Minibinder variants against pyrroloquinoline quinone biosynthesis protein D

The target is pyrroloquinoline quinone biosynthesis protein D from Hyphomicrobiales.

Target sequence: MTLRRERALVSQASLPAFKPHVRLQFDPVRGAWALLSPEKVFWPDEVSLDILRLCDGHNSMEQIQQRLAAQYEAPADEIAHDVEAFMQEWSDRSLVTL

Starting minibinder sequence: GMKKLYERLKKNPKESEKLLLLSLNMRMYAFGEASEESLEKFISKLMKGDEKKTKELMKLVKKYADAYKKGAKYEDYVEEYFEFVFMQ

Predicted starting complex, target first:
Amino acid sequence: MTLRRERALVSQASLPAFKPHVRLQFDPVRGAWALLSPEKVFWPDEVSLDILRLCDGHNSMEQIQQRLAAQYEAPADEIAHDVEAFMQEWSDRSLVTL
Amino acid sequence: GMKKLYERLKKNPKESEKLLLLSLNMRMYAFGEASEESLEKFISKLMKGDEKKTKELMKLVKKYADAYKKGAKYEDYVEEYFEFVFMQ
Repeated sequence: MTLRRERALVSQASLPAFKPHVRLQFDPVRGAWALLSPEKVFWPDEVSLDILRLCDGHNSMEQIQQRLAAQYEAPADEIAHDVEAFMQEWSDRSLVTL
Repeated sequence: GMKKLYERLKKNPKESEKLLLLSLNMRMYAFGEASEESLEKFISKLMKGDEKKTKELMKLVKKYADAYKKGAKYEDYVEEYFEFVFMQ
């Protein structure tokens, strides 16, 4: 039997976390942080890394947006759409849970 | 030495990525999070279906899985993985 997988939708109460065997790891060869999954390596840019470092299952989407707004000295509503779009994309790729 | 290896891997990102993935799959196997069969499928794909190289790399990976559980770090095994995967 083939089950259709339902798309998890990002909400402000979501608690994003890495899926099992997904991890941020420093690569000493490149001097850069990689996101490793069992079959693929990703090289997130600095903004993506800032978001991913908060995906510990203990920060809500709202808390992530507020923390990044403080870090960037910008209103949370100016970054909210980008953070939500980022998180939805990574959930759709099966790299994070919501 | 390790300096020359790292300089080559900096210039060859696909080679570097394959070694990172091999290391991750070794660690999953070492801690029982992936079966021997799953490890072998990954290694066979890496060796492009070559049965002899797959069996030989499986032996090497199992050796370093044990070493990893005893504290070996990436730097302790990456050169031998590189030599096996890319210098043969």

All structures and binding outcomes here are computer predictions rather than measurements, with variants ranked by how a model scores their interfaces.

The first variant mutates M to A at position 28 and E to W at position 75 of the binder, and ranks lower than the starting design. In helix 2, M28 rests against target H21 and P38, whereas E75 in helix 5 has no stable contact with the target. Alanine plausibly gives up that packing, but the variant cannot be placed reliably and the two mutations cannot be separated. The starting design remains the template, the best design so far and the basis for the next variant.

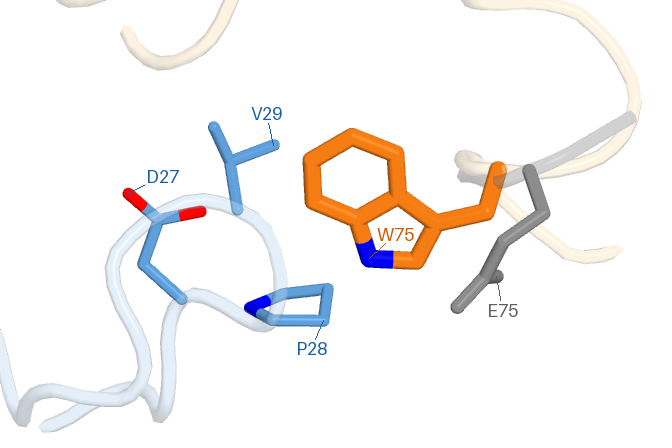
E to W at position 75 is overlaid on the template's pose, with the old side chain in gray, the new one in orange and target D27, P28 and V29 in blue. These views use one predicted model apiece and draw its polar contacts as dashes; the text goes by what most predictions agree on, which may be fewer bonds.

Mutating S to N at position 16 is strongly favored by the calculation. On helix 2, serine only grazes target D27 and V29, while asparagine hydrogen-bonds to D27 and packs against V29. Its longer side chain probably brings an amide donor within reach of the carboxylate. This variant becomes the template.

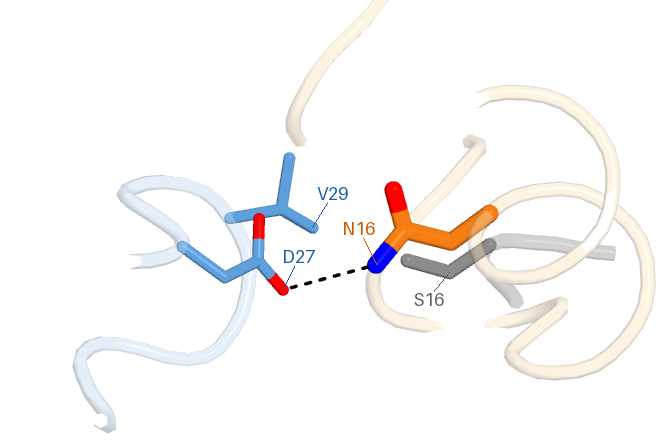
S to N at position 16 is shown with target D27 and V29.

A variant with L to I at position 9 is inferior by the score and is set aside. Both side chains pack against target V29 from helix 1, so the contacts do not explain the difference. Isoleucine branches closer to the backbone and may suit the helix or the local packing less well.

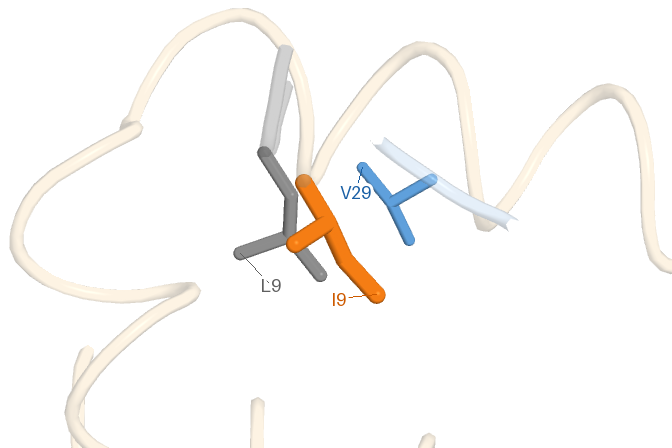
L to I at position 9 is shown beside target V29.

Combining N to Q at position 16 with E to W at position 17 ranks far worse. In the template, N16 hydrogen-bonds to target D27 and touches V29, while its neighbor E17 lies against target V41 and hydrogen-bonds to W43. The variant has no dependable bound arrangement. Lengthening one side chain and replacing the other with a bulky ring could disturb both hydrogen bonds, and neither mutation is kept.

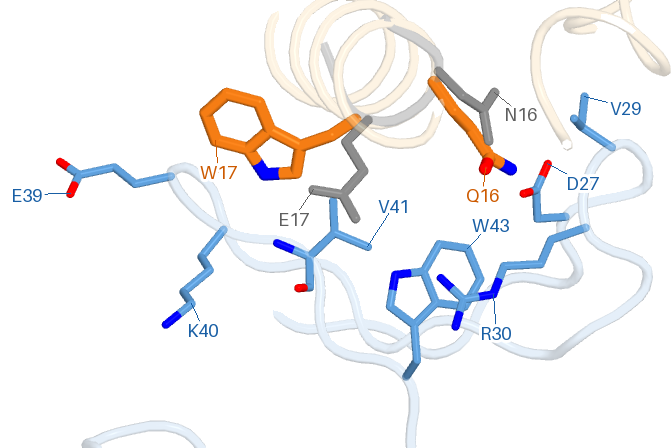
N to Q at position 16 and E to W at position 17 are overlaid on the template's pose near target D27, V29, V41 and W43.

The pairing of Y to D at position 6 with R to H at position 27 is predicted to be deleterious. Y6 in helix 1 covers target P28 and V29, whereas aspartate scarcely reaches V29. R27 in helix 2 hydrogen-bonds to target Q25 despite lying near the like-charged R23; histidine loses that bond and only brushes R23. Either loss could account for the result, and the template is unchanged.

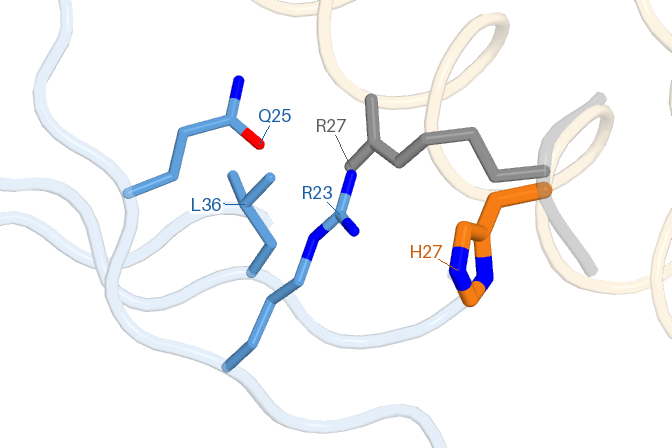
R to H at position 27 is shown with target R23, Q25 and L36.

On its own, E to M at position 17 is strongly disfavored and is not adopted. Methionine might mimic the packing of glutamate on target V41, but it lacks the carboxylate that accepts a hydrogen bond from target W43. That polar interaction therefore appears important, although the modelled complex is too uncertain to show what methionine does instead.

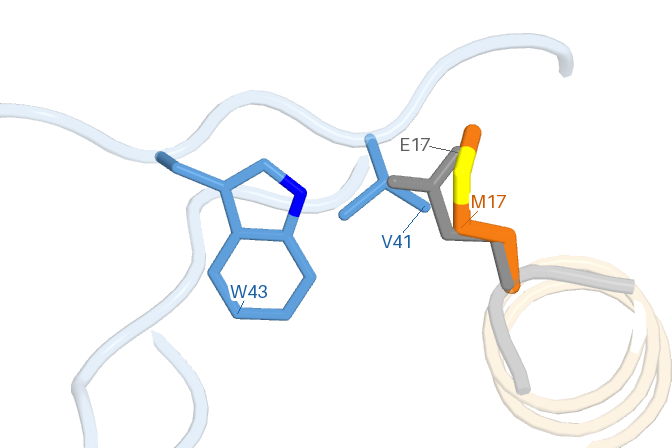
E to M at position 17 is shown with target V41 and W43.

The variant carrying L to S at position 21 ranks far lower. From helix 2, leucine lies across target E39, K40 and V41, while serine makes only glancing contact with V41. Binder N25 also loses its hydrogen bond to the backbone of target P38. New packing by binder L20 on target L36 and V41, and by binder L24 on P38, apparently cannot replace the missing nonpolar bulk. L21 stays.

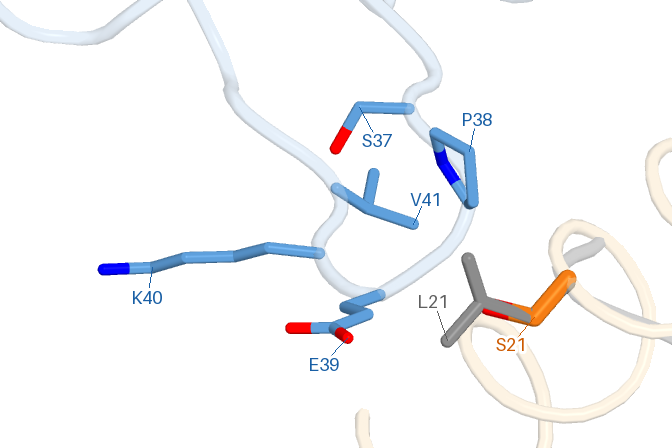
L to S at position 21 is shown against target residues S37 through V41.

Changing L to Y at position 20 is markedly inferior by the score. In the template, this helix 2 leucine fits against target D27 and W43; with tyrosine, no trustworthy placement emerges. The site probably lacks room for a larger, rigid ring, and leucine is retained.

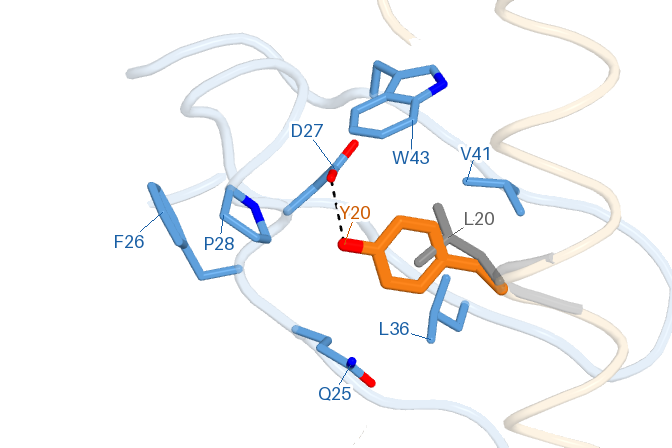
L to Y at position 20 is shown among target residues including D27, L36, V41 and W43.

Together, Y to M at position 6 and E to W at position 17 rank far worse, leaving the template as it is. They replace the ring that packs on target P28 and V29 and the glutamate that meets target V41 and W43, and the new contacts cannot be assigned with confidence. Every variant lacking E17 has fallen sharply, which points to position 17 and leaves the effect of M6 unresolved.

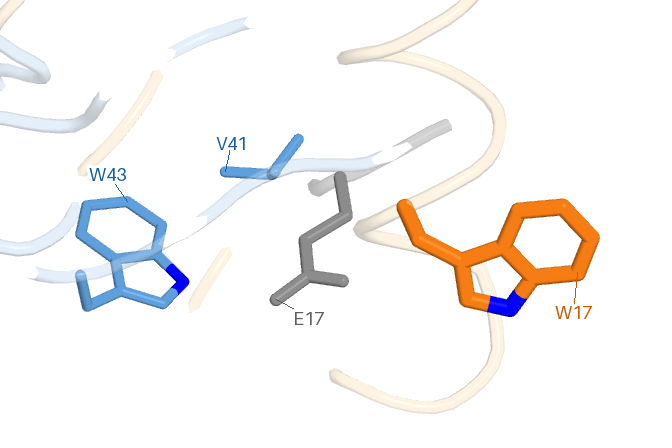
E to W at position 17 is overlaid on the template's pose beside target V41 and W43.

A variant with F to E at position 31 and F to Y at position 82 ranks higher. F31 in helix 2 has no persistent target contact, but glutamate forms a salt bridge with target R23. Nearby, binder E33 trades packing on target H21 for a backbone hydrogen bond to it. Position 82, in helix 5, makes no lasting contact in either form. The charge pair is the likelier cause, though it is not tested alone, and both mutations enter the template.

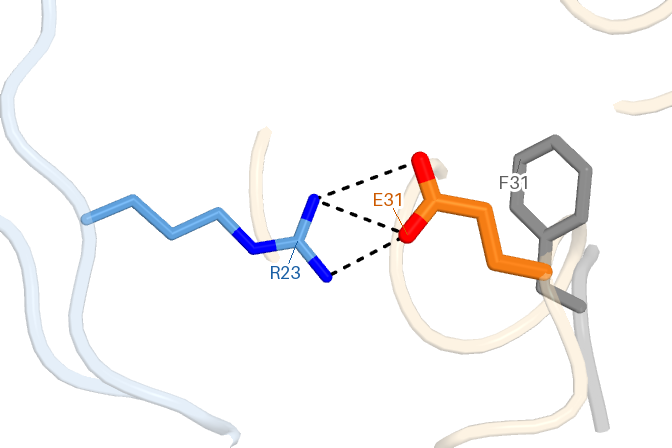
F to E at position 31 is shown with target R23.

Introducing L to N at position 24 and M to N at position 28 is predicted to be neutral. In helix 2, L24 packs against target R23, L36 and S37, and M28 against target H21 and P38. N24 still touches L36 and hydrogen-bonds to R23 and the backbones of H21 and S37. N28 touches H21 and hydrogen-bonds to R23, which also gains packing from binder R27. The new polar bonds may just offset the lost nonpolar contact and the cost of burying amides. The variant is not carried forward.

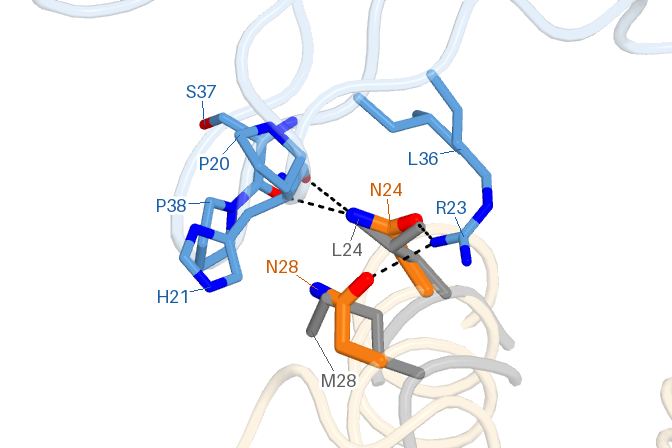
L to N at position 24 and M to N at position 28 are shown with target H21, R23, L36, S37 and P38.

The single mutation of M to L at position 28 is superior by the score and joins the template. Leucine keeps the contact with target H21 and drops the one with P38, so the contacts alone do not explain the gain. A less flexible side chain that favors helices may settle against the histidine ring at lower cost.

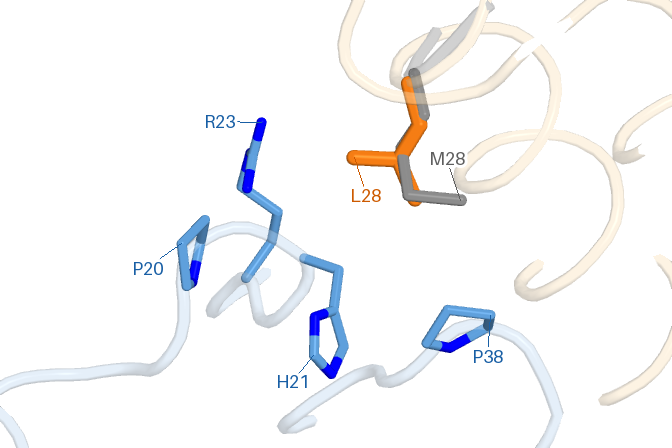
M to L at position 28 is shown with target P20, H21, R23 and P38.

The calculation disfavors L to E at position 28 combined with Y to V at position 74. Glutamate preserves the packing on target H21, adds a hydrogen bond to it and forms a salt bridge with target R23. In helix 5, however, valine loses the contact that Y74 makes with target P28. That loss, or the cost of placing another acid near binder E31, may outweigh the new bonds. Neither mutation is retained.

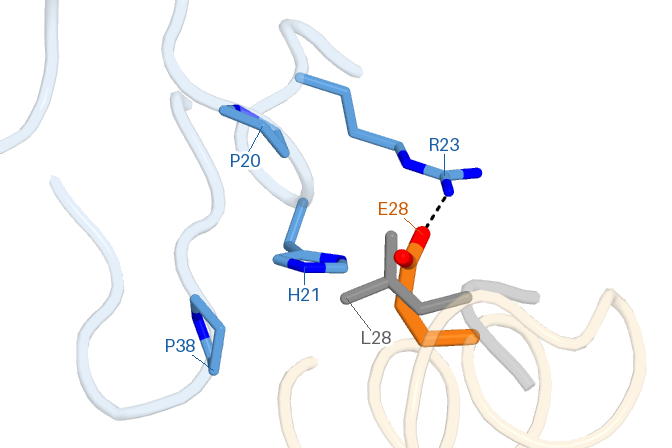
L to E at position 28 is shown near target P20, H21, R23 and P38.

With R to K at position 27, the design ranks about level with the template. Both residues hydrogen-bond to target Q25, suggesting that a long, flexible donor is sufficient at this point on helix 2. The template keeps arginine.

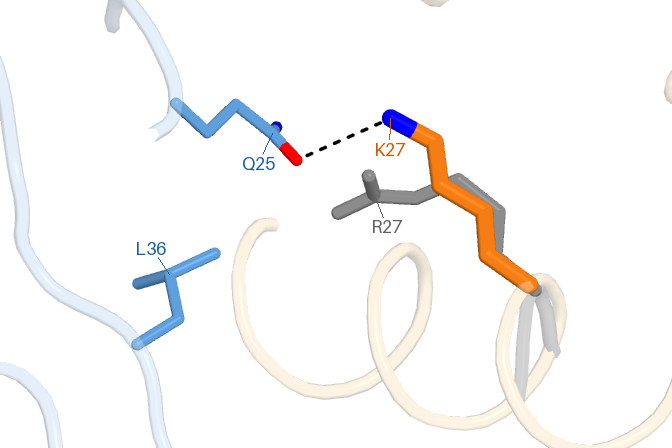
R to K at position 27 is shown with target Q25 and L36.

Mutating K to F at position 10 along with L to H at position 21 ranks lower. In helix 1, phenylalanine leans on target V29 as lysine does. The new histidine keeps contact with target K40 and V41 and hydrogen-bonds to the S37 backbone, but no longer packs on E39. Elsewhere, binder S23 gains a hydrogen bond to target Q25, and binder R27 packs on target R23 and bonds to the backbone of target L24. Meanwhile, the hydrogen bonds from binder E17 to target W43 and from binder N25 to target P38 disappear. These losses seem to matter more than the gains, and the variant is dropped.

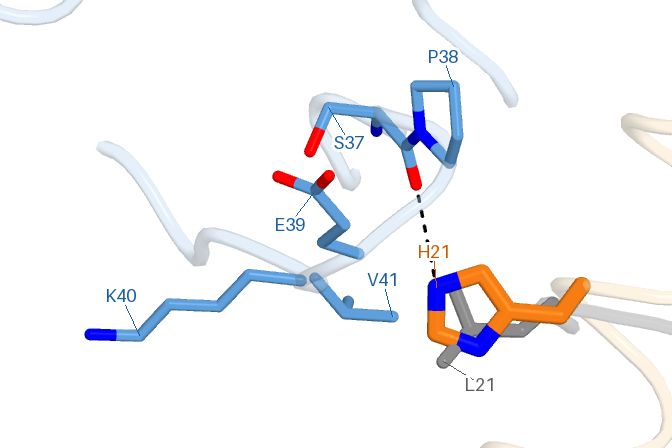
L to H at position 21 is shown against target residues S37 through V41.

A change of L to Y at position 28 is predicted to be strongly deleterious. Leucine simply rests on target H21, whereas tyrosine packs on H21 and R23 and hydrogen-bonds to the backbones of H21 and V22. The added contacts do not account for the decline, though the large ring may crowd this site. L28 remains in the template.

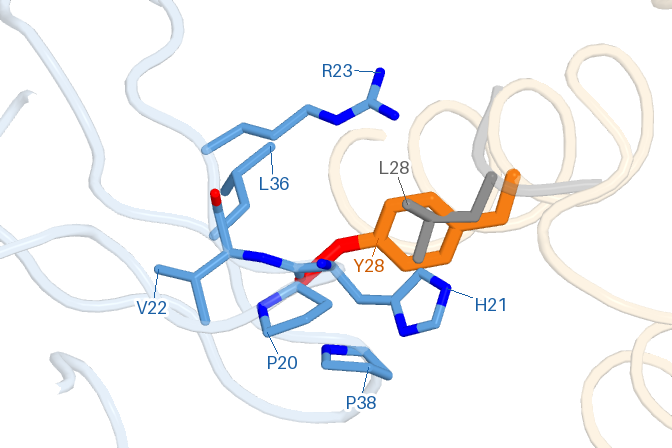
L to Y at position 28 is shown among target residues including H21, V22 and R23.

The combination of Y to N at position 6 and E to D at position 31 is about equivalent by the score and is not adopted. Asparagine retains the contact with target V29 but not P28, and aspartate preserves the salt bridge to target R23. Unless the effects cancel, the ring at position 6 seems dispensable, and charge appears to matter more than length at position 31.

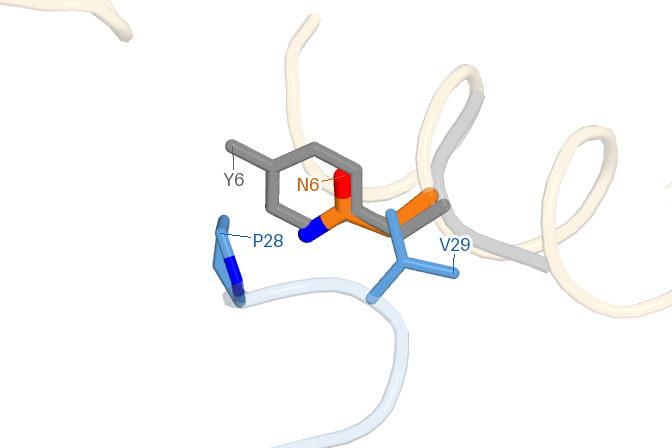
Y to N at position 6 is shown with target P28 and V29.

The best design overall carries S to N at position 16, M to L at position 28, F to E at position 31 and F to Y at position 82. It ranks far higher than the starting design, and its interface is predicted with confidence.

Final minibinder sequence: GMKKLYERLKKNPKENEKLLLLSLNMRLYAEGEASEESLEKFISKLMKGDEKKTKELMKLVKKYADAYKKGAKYEDYVEEYYEFVFMQ

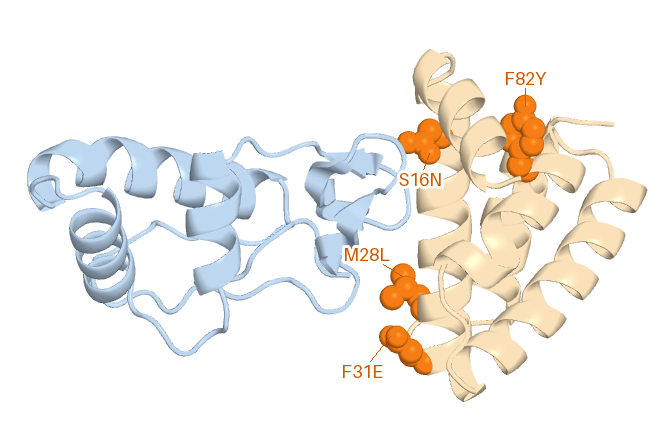
The final complex is shown with the target in pale blue, the binder in pale orange and the side chains that differ from the start as orange spheres.

The predictions favor a binder that lays helix 2 against the target's strands and adjoining loops, with leucines at the center. Binder L20 meets target D27, L36 and W43, binder L21 covers target E39 to V41, and binder L28 rests on target H21. Binder L24 packs on target R23 and L36 to P38, although asparagines at positions 24 and 28 together are tolerated. From the flanking helices, binder Y6, L9, K10 and Y74 surround the target's P28 and V29 loop.

Around this core, the calculation prefers polar side chains matched to particular target groups: asparagine at position 16 for D27, glutamate at 17 for W43, arginine or lysine at 27 for Q25, and probably an acid at 31 for R23. The hydrogen bond from binder N25 to the target P38 backbone also appears worth preserving. The predictions argue against replacing E17, placing tyrosine at position 20 or 28, shrinking L21 to serine, or using isoleucine at position 9. Additional hydrogen bonds alone do not ensure a higher rank, and they appear most useful when the existing packing and polar pairs stay intact.